Engineer: The target is RimI from Bacillales, the enzyme that acetylates ribosomal protein S18. Its site spans a helix, several strands and neighbouring loops, and the binder is an 84-residue minibinder.

Target sequence: MEIKIATLDAIPQIEVLYQELFLEMSILQPKYIRPTKQDVNFIRFTIIEDDSDILIAEKDQEIVGFLLLKEMTTPRYTCMVEYKYAFIIDVIVGKRYQSKGIGTALLLEAKKWADTRKLDYLELNVLSGNKGAIALYEKLGFQDMNHTMRFEL

Starting binder: KKKGKIPESEDTKAATAEFERLKDEAASIMNNDGTEAQYEDILSKIQSLINKAAALKGGKARFLTIEIIISYNLLKLFYNAKFN

The predicted pose of the binder on its target:
């Protein structure tokens, strides 16, 4: 199993994994999230731009997971310290390959990606019902920063 | 890594420019001890821009939408802390 930076030839397999991701999210929040496909142009744009990448986990020429991230800068408000950080937009490991350390490997490579760019931290959002992902992130040292809370009317 | 630019729609360019203007307005409100009404107005404008950006197609539209949402959430957090 190898972690590498995606090139354009990875797009078809990334599309398949995105369908799995959106399906899993729709199961976690069926009231708010529908199964869908990712825009191919978003995938291509992420691969091409200097300030973003898709990290892929490849096994036997199969992409078994990916992590998509983009360099961000905190808003330039006088009250806010300026930081540059890597925002992890999406992480998915194919269902058949879960619980095999692939998510850990992708996140450690994301840390290396951020370190090379001299970024200050990594940041992500995770659905509260995604207990497996939350456990992984906490084990790796991620800490809660904010909560979004909803009271159904 | 291949260097290059994907062409942007005029609508995405316009939304990007509006976001830059709204970030400057929000910064001014925060840096000059703005009123609750000023915060509510800028939050409403940024929310409207989220909806517009989310409806756009193209590779940059999703990055733009994510960036606007992050900026909105930070401003809202500060607003709630200041007025609650």
């Amino acid at each position: 199993m190898e972690i590498k930076i995606a090139t354009l030839d990875a797009i078809p397999q990334i599309e398949v994994l995105y369908q799995e991701l959106f399906l899993e999210m729709s199961i976690l929040q069926p009231k708010y999230i529908r199964p869908t496909k990712q825009d191919v142009n978003f995938i291509r744009f992420t691969i091409i731009e200097d300030d973003s990448d898709i990290l892929i986990a490849e096994k036997d020429q199969e992409i078994v997971g990916f992590l998509l991230l983009k360099e961000m800068t905190t808003p330039r408000y006088t009250c806010m310290v300026e930081y540059k950080y890597a925002f992890i937009i999406d992480v998915i490991v194919g269902k058949r390959y879960q619980s095999k350390g692939i998510g850990t490997a992708l996140l450690l490579e994301a840390k290396k990606w951020a370190d090379t760019r001299k970024l200050d931290y990594l940041e992500l959002n995770v659905l509260s019902g995604n207990k497996g992902a939350i456990a992984l992130y906490e084990k790796l040292g991620f800490q809660d920063m904010n909560h979004t809370m909803r009271f159904e009317l | 890594k291949k260097k290059g630019k994907i062409p942007e729609s005029e609508d995405t360019k316009a939304a990007t420019a509006e976001f830059e203007r709204l970030k400057d307005e929000a910064a001014s409100i925060m840096n000059n001890d703005g009123t609750e009404a000023q915060y509510e107005d800028i939050l409403s404008k940024i929310q409207s821009l989220i909806n517009k950006a989310a409806a756009l197609k193209g590779g940059k539209a999703r990055f733009l939408t994510i960036e606007i949402i992050i900026s909105y959430n930070l401003l809202k957090l500060f607003y709630n802390a200041k007025f609650n």

Analyst: The structures and binding changes all come from computational predictions, with nothing measured at the bench. Each round is compared with the baseline, the best design up to that point.

Engineer: What comes of Met30Val + Arg62Gln, in the binder's first and third helices?

Analyst: The pair is predicted to bind better and becomes the baseline. Arg62 forms a salt bridge with target Asp90, whereas Gln62 hydrogen-bonds to target Gln38, and both rest against target Phe42. The shorter Val30 keeps methionine's contact with target Tyr77 but lets go of Cys79. Nearby, binder Asn31 gains a hydrogen bond to the backbone of target Arg76, and binder Phe78 reaches target Tyr77 and Met80. That loop may fit more snugly, but neither replacement can be credited alone.

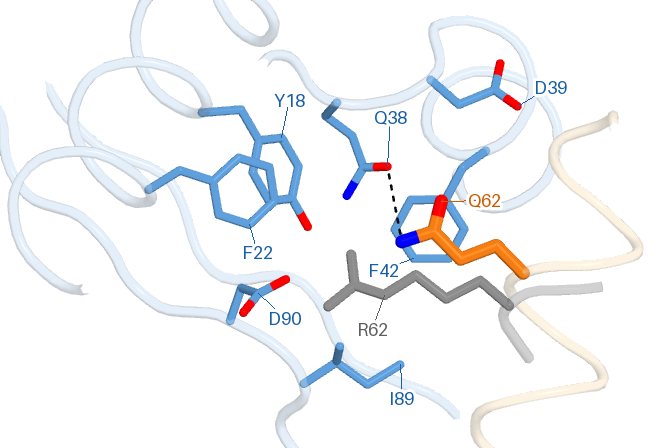
Arg62Gln, with the old side chain in gray, the new one in orange, and target residues including Gln38, Phe42 and Asp90 in blue. Only one of the repeated predictions is pictured each time, with dashes for its possible hydrogen bonds; the discussion ignores those that don't recur across predictions.

Engineer: And Lys60Val, early in the third helix?

Analyst: Predicted affinity decreases, so Lys60 stays. Either side chain touches target Phe45, but binder Ile6 loses its contact with target Ile48. Lysine's long carbon chain may suit the aromatic ring better, and valine is generally less comfortable in a helix.

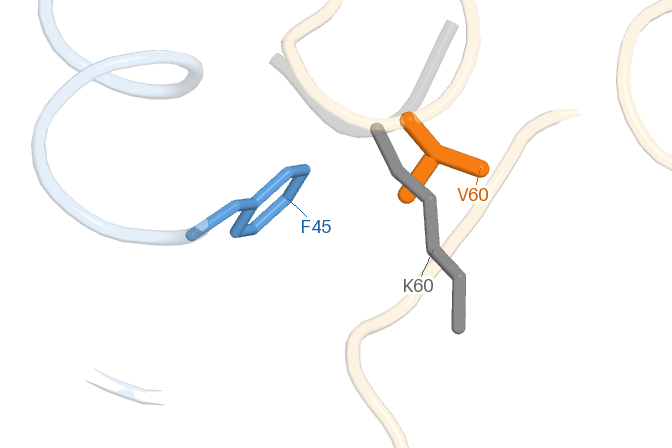
Lys60Val beside target Phe45.

Engineer: How about Glu67Gln + Phe78Met, further along that helix?

Analyst: The modelled interaction gets weaker, and the baseline stands. Gln67 lies against target Lys70 and Met72 as glutamate does, but has no negative charge to complement the lysine. Met78 retains the ring's contacts with target Tyr77 and Cys79 while missing Met80, which binder Leu74 also loses. Lost charge, thinner packing or both could be responsible.

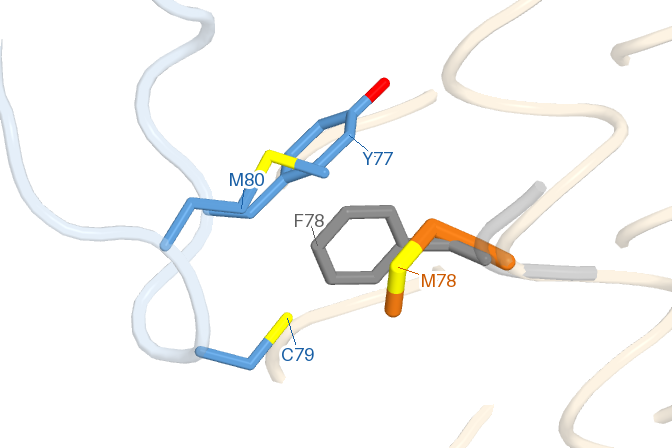
Phe78Met with target Tyr77, Cys79 and Met80.

Engineer: What does Gly59Phe do, at the start of the third helix?

Analyst: It is predicted to bind far worse and is dropped. Gly59 only grazes target Asp39, Asn41, Phe42 and Phe45. With phenylalanine, the binder cannot be placed reliably, so there are no new contacts to interpret. The likely inference is that the helix passes too close to the target here to admit a ring.

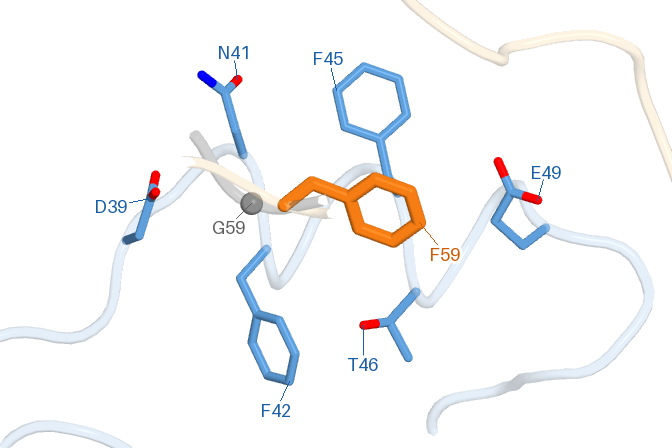
Gly59Phe among target residues including Asp39, Asn41, Phe42 and Phe45.

Engineer: What about Ser71His + Leu74Ile, both in the third helix?

Analyst: Predicted affinity increases, and both replacements are carried forward. Ser71 has no consistent partner, while the larger His71 reaches target Pro75. Ile74 keeps leucine's contacts with target Pro75 and Met80, and binder Lys2 picks up target Ile48. A histidine ring against proline plausibly adds useful packing, though this round does not separate it from the isoleucine.

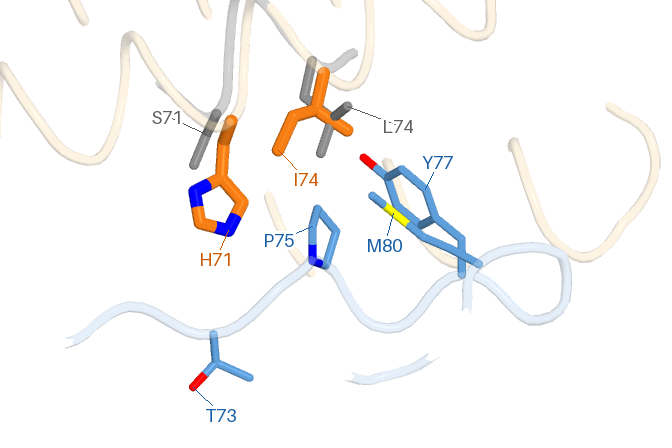
Ser71His + Leu74Ile with target Thr73, Pro75, Tyr77 and Met80.

Engineer: And Lys3Met + Gln62Leu?

Analyst: The pair is predicted to destabilize the complex, so neither is kept. In the binder's opening loop, lysine and methionine alike merely brush target Ile48. Leu62 still meets target Phe42 but cannot make glutamine's hydrogen bond to target Gln38. That missing bond is the more visible explanation, although Met3 may contribute.

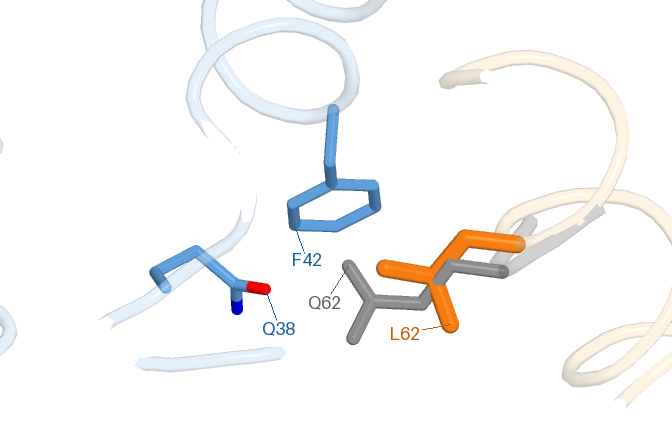
Gln62Leu beside target Gln38 and Phe42.

Engineer: How does Gly58Lys fare, in the loop before the third helix?

Analyst: Predicted affinity is about the same, and the baseline keeps glycine. Lysine turns a glancing contact with target Asp39 into a fuller one. The backbone of binder Gly59 also hydrogen-bonds to that aspartate, and binder Lys60 forms a salt bridge with target Glu49. Meanwhile, binder Lys2 and Phe63 lose target Ile48 and Ser52, respectively. The changes may cancel, or the new polar contacts may offer little over contact with water.

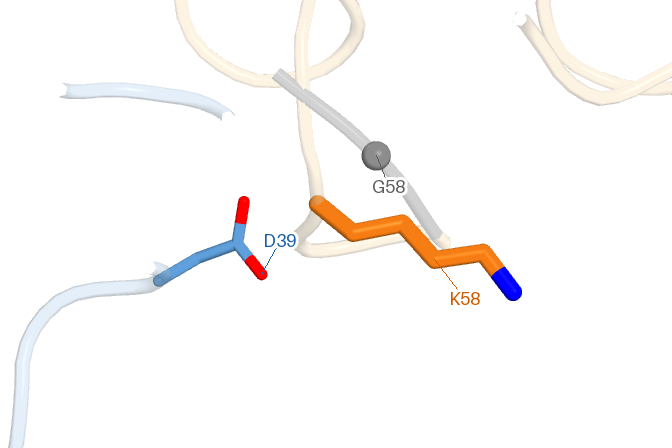
Gly58Lys next to target Asp39.

Engineer: What happens with Ile6Asn + Val30Leu?

Analyst: This variant is predicted to bind worse and is set aside. Ile6, in the binder's opening loop, sits on target Phe45 and Ile48. Asn6 stays there and adds a hydrogen bond to target Glu49, but a polar amide is probably a poorer cover for that hydrophobic patch. Leu30 touches target Tyr77 just as valine does, and its share in the result is unresolved.

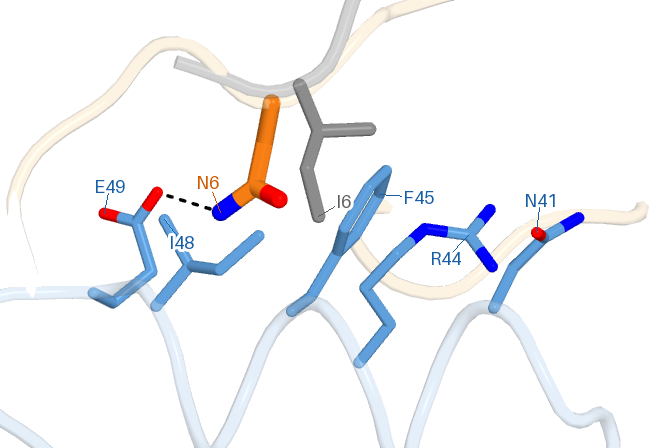
Ile6Asn with target residues including Phe45, Ile48 and Glu49.

Engineer: And Gly59Ala + Phe78Tyr?

Analyst: Predicted affinity decreases sharply, leaving the baseline in place. No trustworthy bound arrangement emerges. In the baseline, Gly59 lies close to the target helix bearing Phe42 and Phe45, and binder Phe78 covers target Tyr77, Cys79 and Met80. Given the Gly59Phe result, even a methyl group may crowd position 59, but tyrosine's added hydroxyl cannot be ruled out.

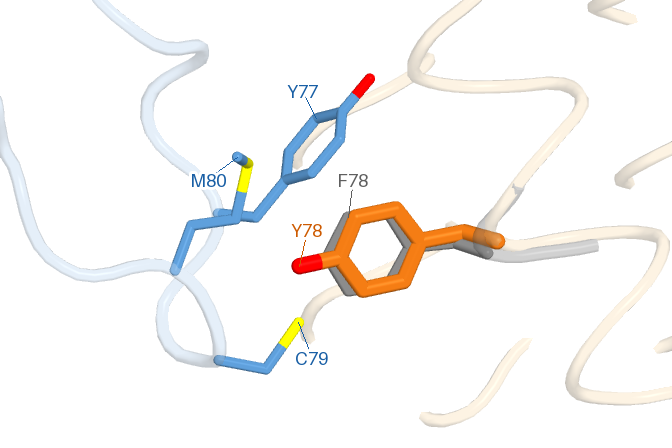
Phe78Tyr with target Tyr77, Cys79 and Met80.

Engineer: What does Val30Met + Ile70Lys give?

Analyst: The modelled interaction gets weaker, so both are discarded. Ile70, midway along the binder's third helix, contacts target Phe87. Lys70 keeps that contact, adds target Met72 and forms a salt bridge with target Glu123. Stripping water from a charge beside hydrophobic residues may cost more than the bridge returns. However, the round also restores the original Met30. It touches target Tyr77 as valine does, but binder Phe78 loses that tyrosine while binder Ala26 gains it.

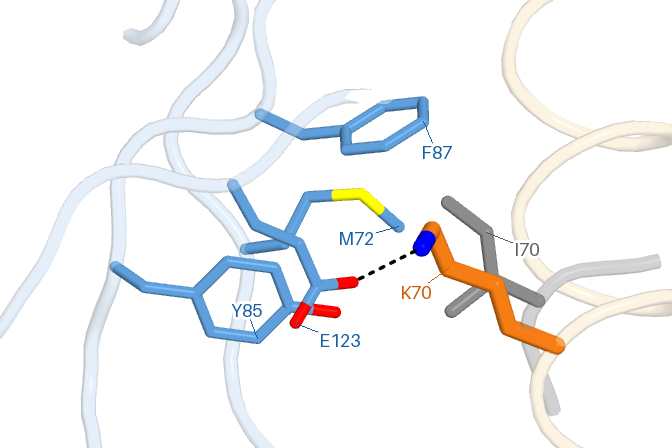
Ile70Lys with target Met72, Tyr85, Phe87 and Glu123.

Engineer: How about Ala27Phe + Asn31Ser, in the first helix?

Analyst: Predicted binding is essentially unchanged, and the pair is not adopted. Phe27 extends alanine's contact with target Tyr77 to Arg76. Asn31 hydrogen-bonds to the target backbone at Arg76 and Thr78 and to the Thr78 side chain, whereas the shorter serine hardly reaches Thr78. Extra packing may be offsetting the lost hydrogen bonds.

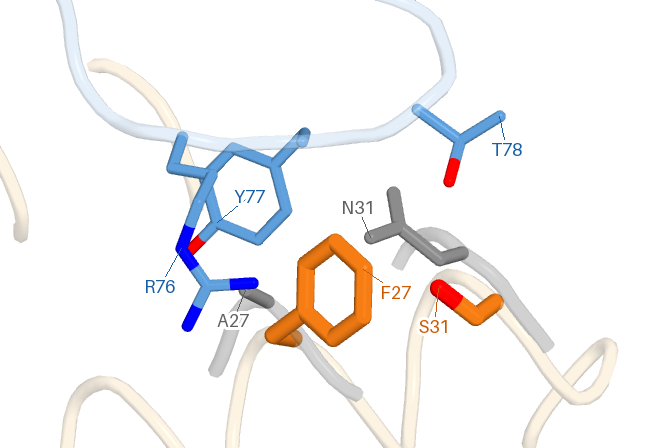
Ala27Phe + Asn31Ser beside target Arg76, Tyr77 and Thr78.

Engineer: And Asn31Trp + Phe63Tyr?

Analyst: They are predicted to destabilize the complex severely, and the baseline holds. The binder's placement is too uncertain for new contacts to be read. Tryptophan is unlikely to reproduce asparagine's hydrogen bonds to the target loop. Phe63, in the binder's third helix, is enclosed by target Phe42, Phe45, Thr46, Ser52, Leu68, Lys70 and Ile89, where an extra hydroxyl may not fit. Either replacement could do the damage.

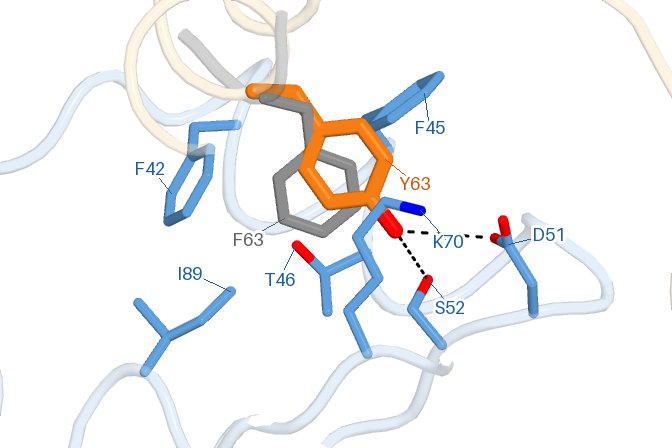
Phe63Tyr among target residues including Phe42, Thr46, Ser52 and Ile89.

Engineer: What comes of Asn31Tyr + Ile66Lys?

Analyst: The modelled interaction gets much weaker, and neither is retained. Again there is no dependable picture of the complex. Tyrosine puts a bulky ring where asparagine bonds to the target loop. Lysine brings a charge to the third helix where Ile66 meets the hydrophobic target residues Phe42 and Ile89. Both are plausible liabilities, and their effects cannot be told apart.

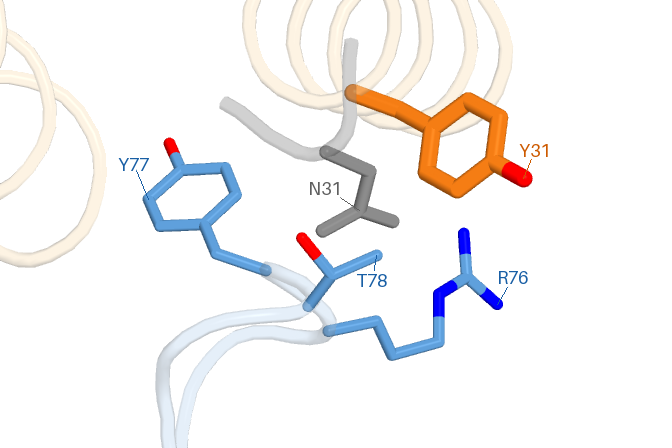
Asn31Tyr with target Arg76, Tyr77 and Thr78.

Engineer: And Phe63Met?

Analyst: It is predicted to bind far better and joins the baseline. Methionine keeps the ring's contacts with target Phe42, Phe45, Lys70 and Ile89 while giving up Thr46, Ser52 and Leu68. Binder Glu67 now forms a salt bridge with target Lys70. A slimmer, flexible hydrophobic side chain probably eases crowding and lets the helix settle, which would also fit the poor result of the Tyr63 variant. Touching more residues need not mean fitting better.

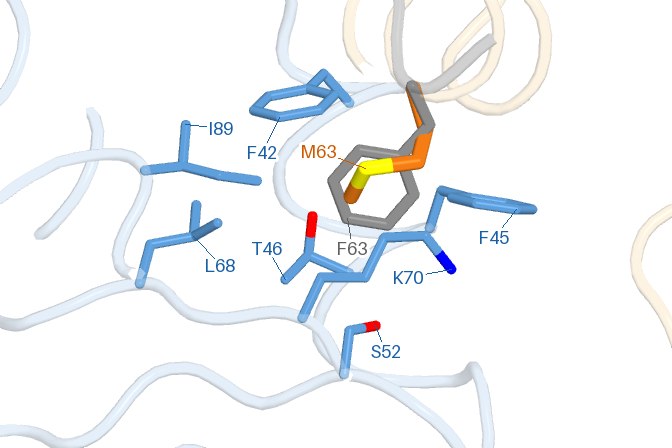
Phe63Met among target residues including Phe42, Phe45, Lys70 and Ile89.

Engineer: What about Lys1Gln + Phe78Trp?

Analyst: Predicted affinity stays roughly level, so the baseline is unchanged. Lys1, at the tip of the binder's opening loop, forms a salt bridge with target Asp53 and hydrogen-bonds to the target backbone at Ile47, Glu49 and Ser52. Gln1 finds no lasting partner. Trp78 covers target Tyr77, Cys79 and Met80 as phenylalanine does. Either the terminal contacts are worth little or the larger ring compensates.

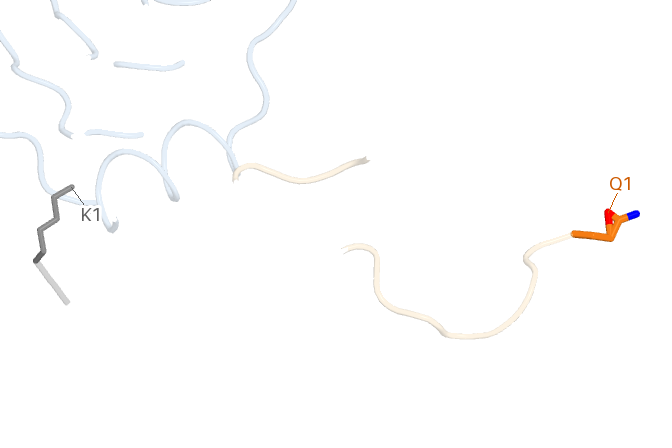
Lys1Gln, with the old binder superimposed on the new pose and no target residue near enough to draw.

Engineer: How does Ile70Gly + Ile74Leu fare?

Analyst: Predicted affinity decreases, and both isoleucines stay. In this baseline Ile70 rests on target Met72 and Phe87, and glycine gives up both. Leu74 preserves the contacts with target Pro75 and Met80. The empty space at 70 and glycine's tendency to loosen helices are the likelier causes, though the return to leucine may matter too.

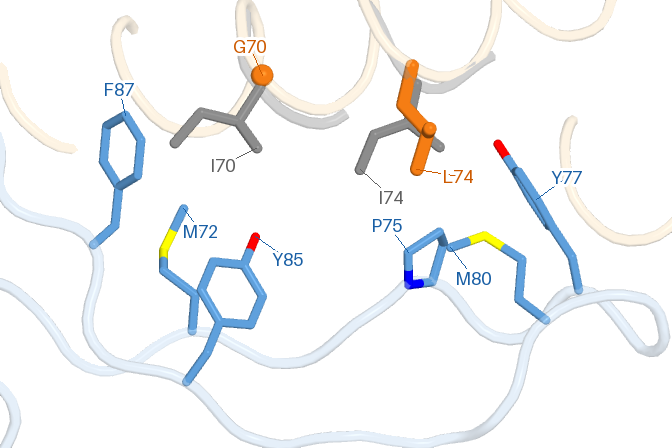
Ile70Gly + Ile74Leu with target residues including Met72, Pro75, Met80 and Phe87.

Engineer: Which design ranks highest overall?

Analyst: The one carrying Met30Val + Arg62Gln + Phe63Met + Ser71His + Leu74Ile. It is predicted to bind far better than the start, and its interface is modelled with confidence.

Final binder: KKKGKIPESEDTKAATAEFERLKDEAASIVNNDGTEAQYEDILSKIQSLINKAAALKGGKAQMLTIEIIIHYNILKLFYNAKFN

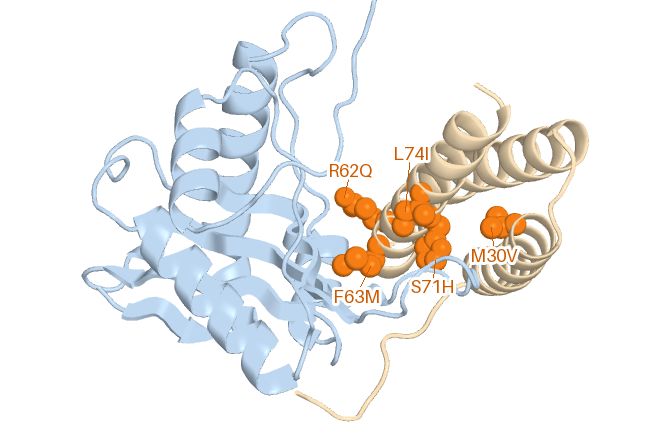
The whole final complex, with the target in pale blue, the binder in pale orange, and side chains that differ from the start as orange spheres.

Engineer: So what does this target want from a binder?

Analyst: The predictions favor a largely hydrophobic face on the binder's third helix. The clearest evidence comes from single replacements: flexible methionine at 63, among target Phe42, Phe45 and Ile89; glycine at 59, where the chains approach closely; and lysine over valine at 60.

Paired replacements give more tentative support to hydrophobic Ile66 and Ile70 over the target's strands, and to His71, Ile74 and an aromatic residue at 78 along the target loop from Pro75 to Met80. On the flanks, binder Ile6 covers target Phe45 and Ile48, and binder Val30 meets target Tyr77. The favored polar residues have specific partners, with binder Gln62, Glu67 and Asn31 facing target Gln38, Lys70 and Thr78, respectively.

The predictions argue against bulk at binder position 59 and, less certainly, large rings at 31, tyrosine at 63, lysine at 66 or 70, glycine at 70 and a polar residue at 6. An added hydrogen bond or salt bridge does not by itself bring better predicted binding, especially when it costs a well-placed hydrophobic side chain.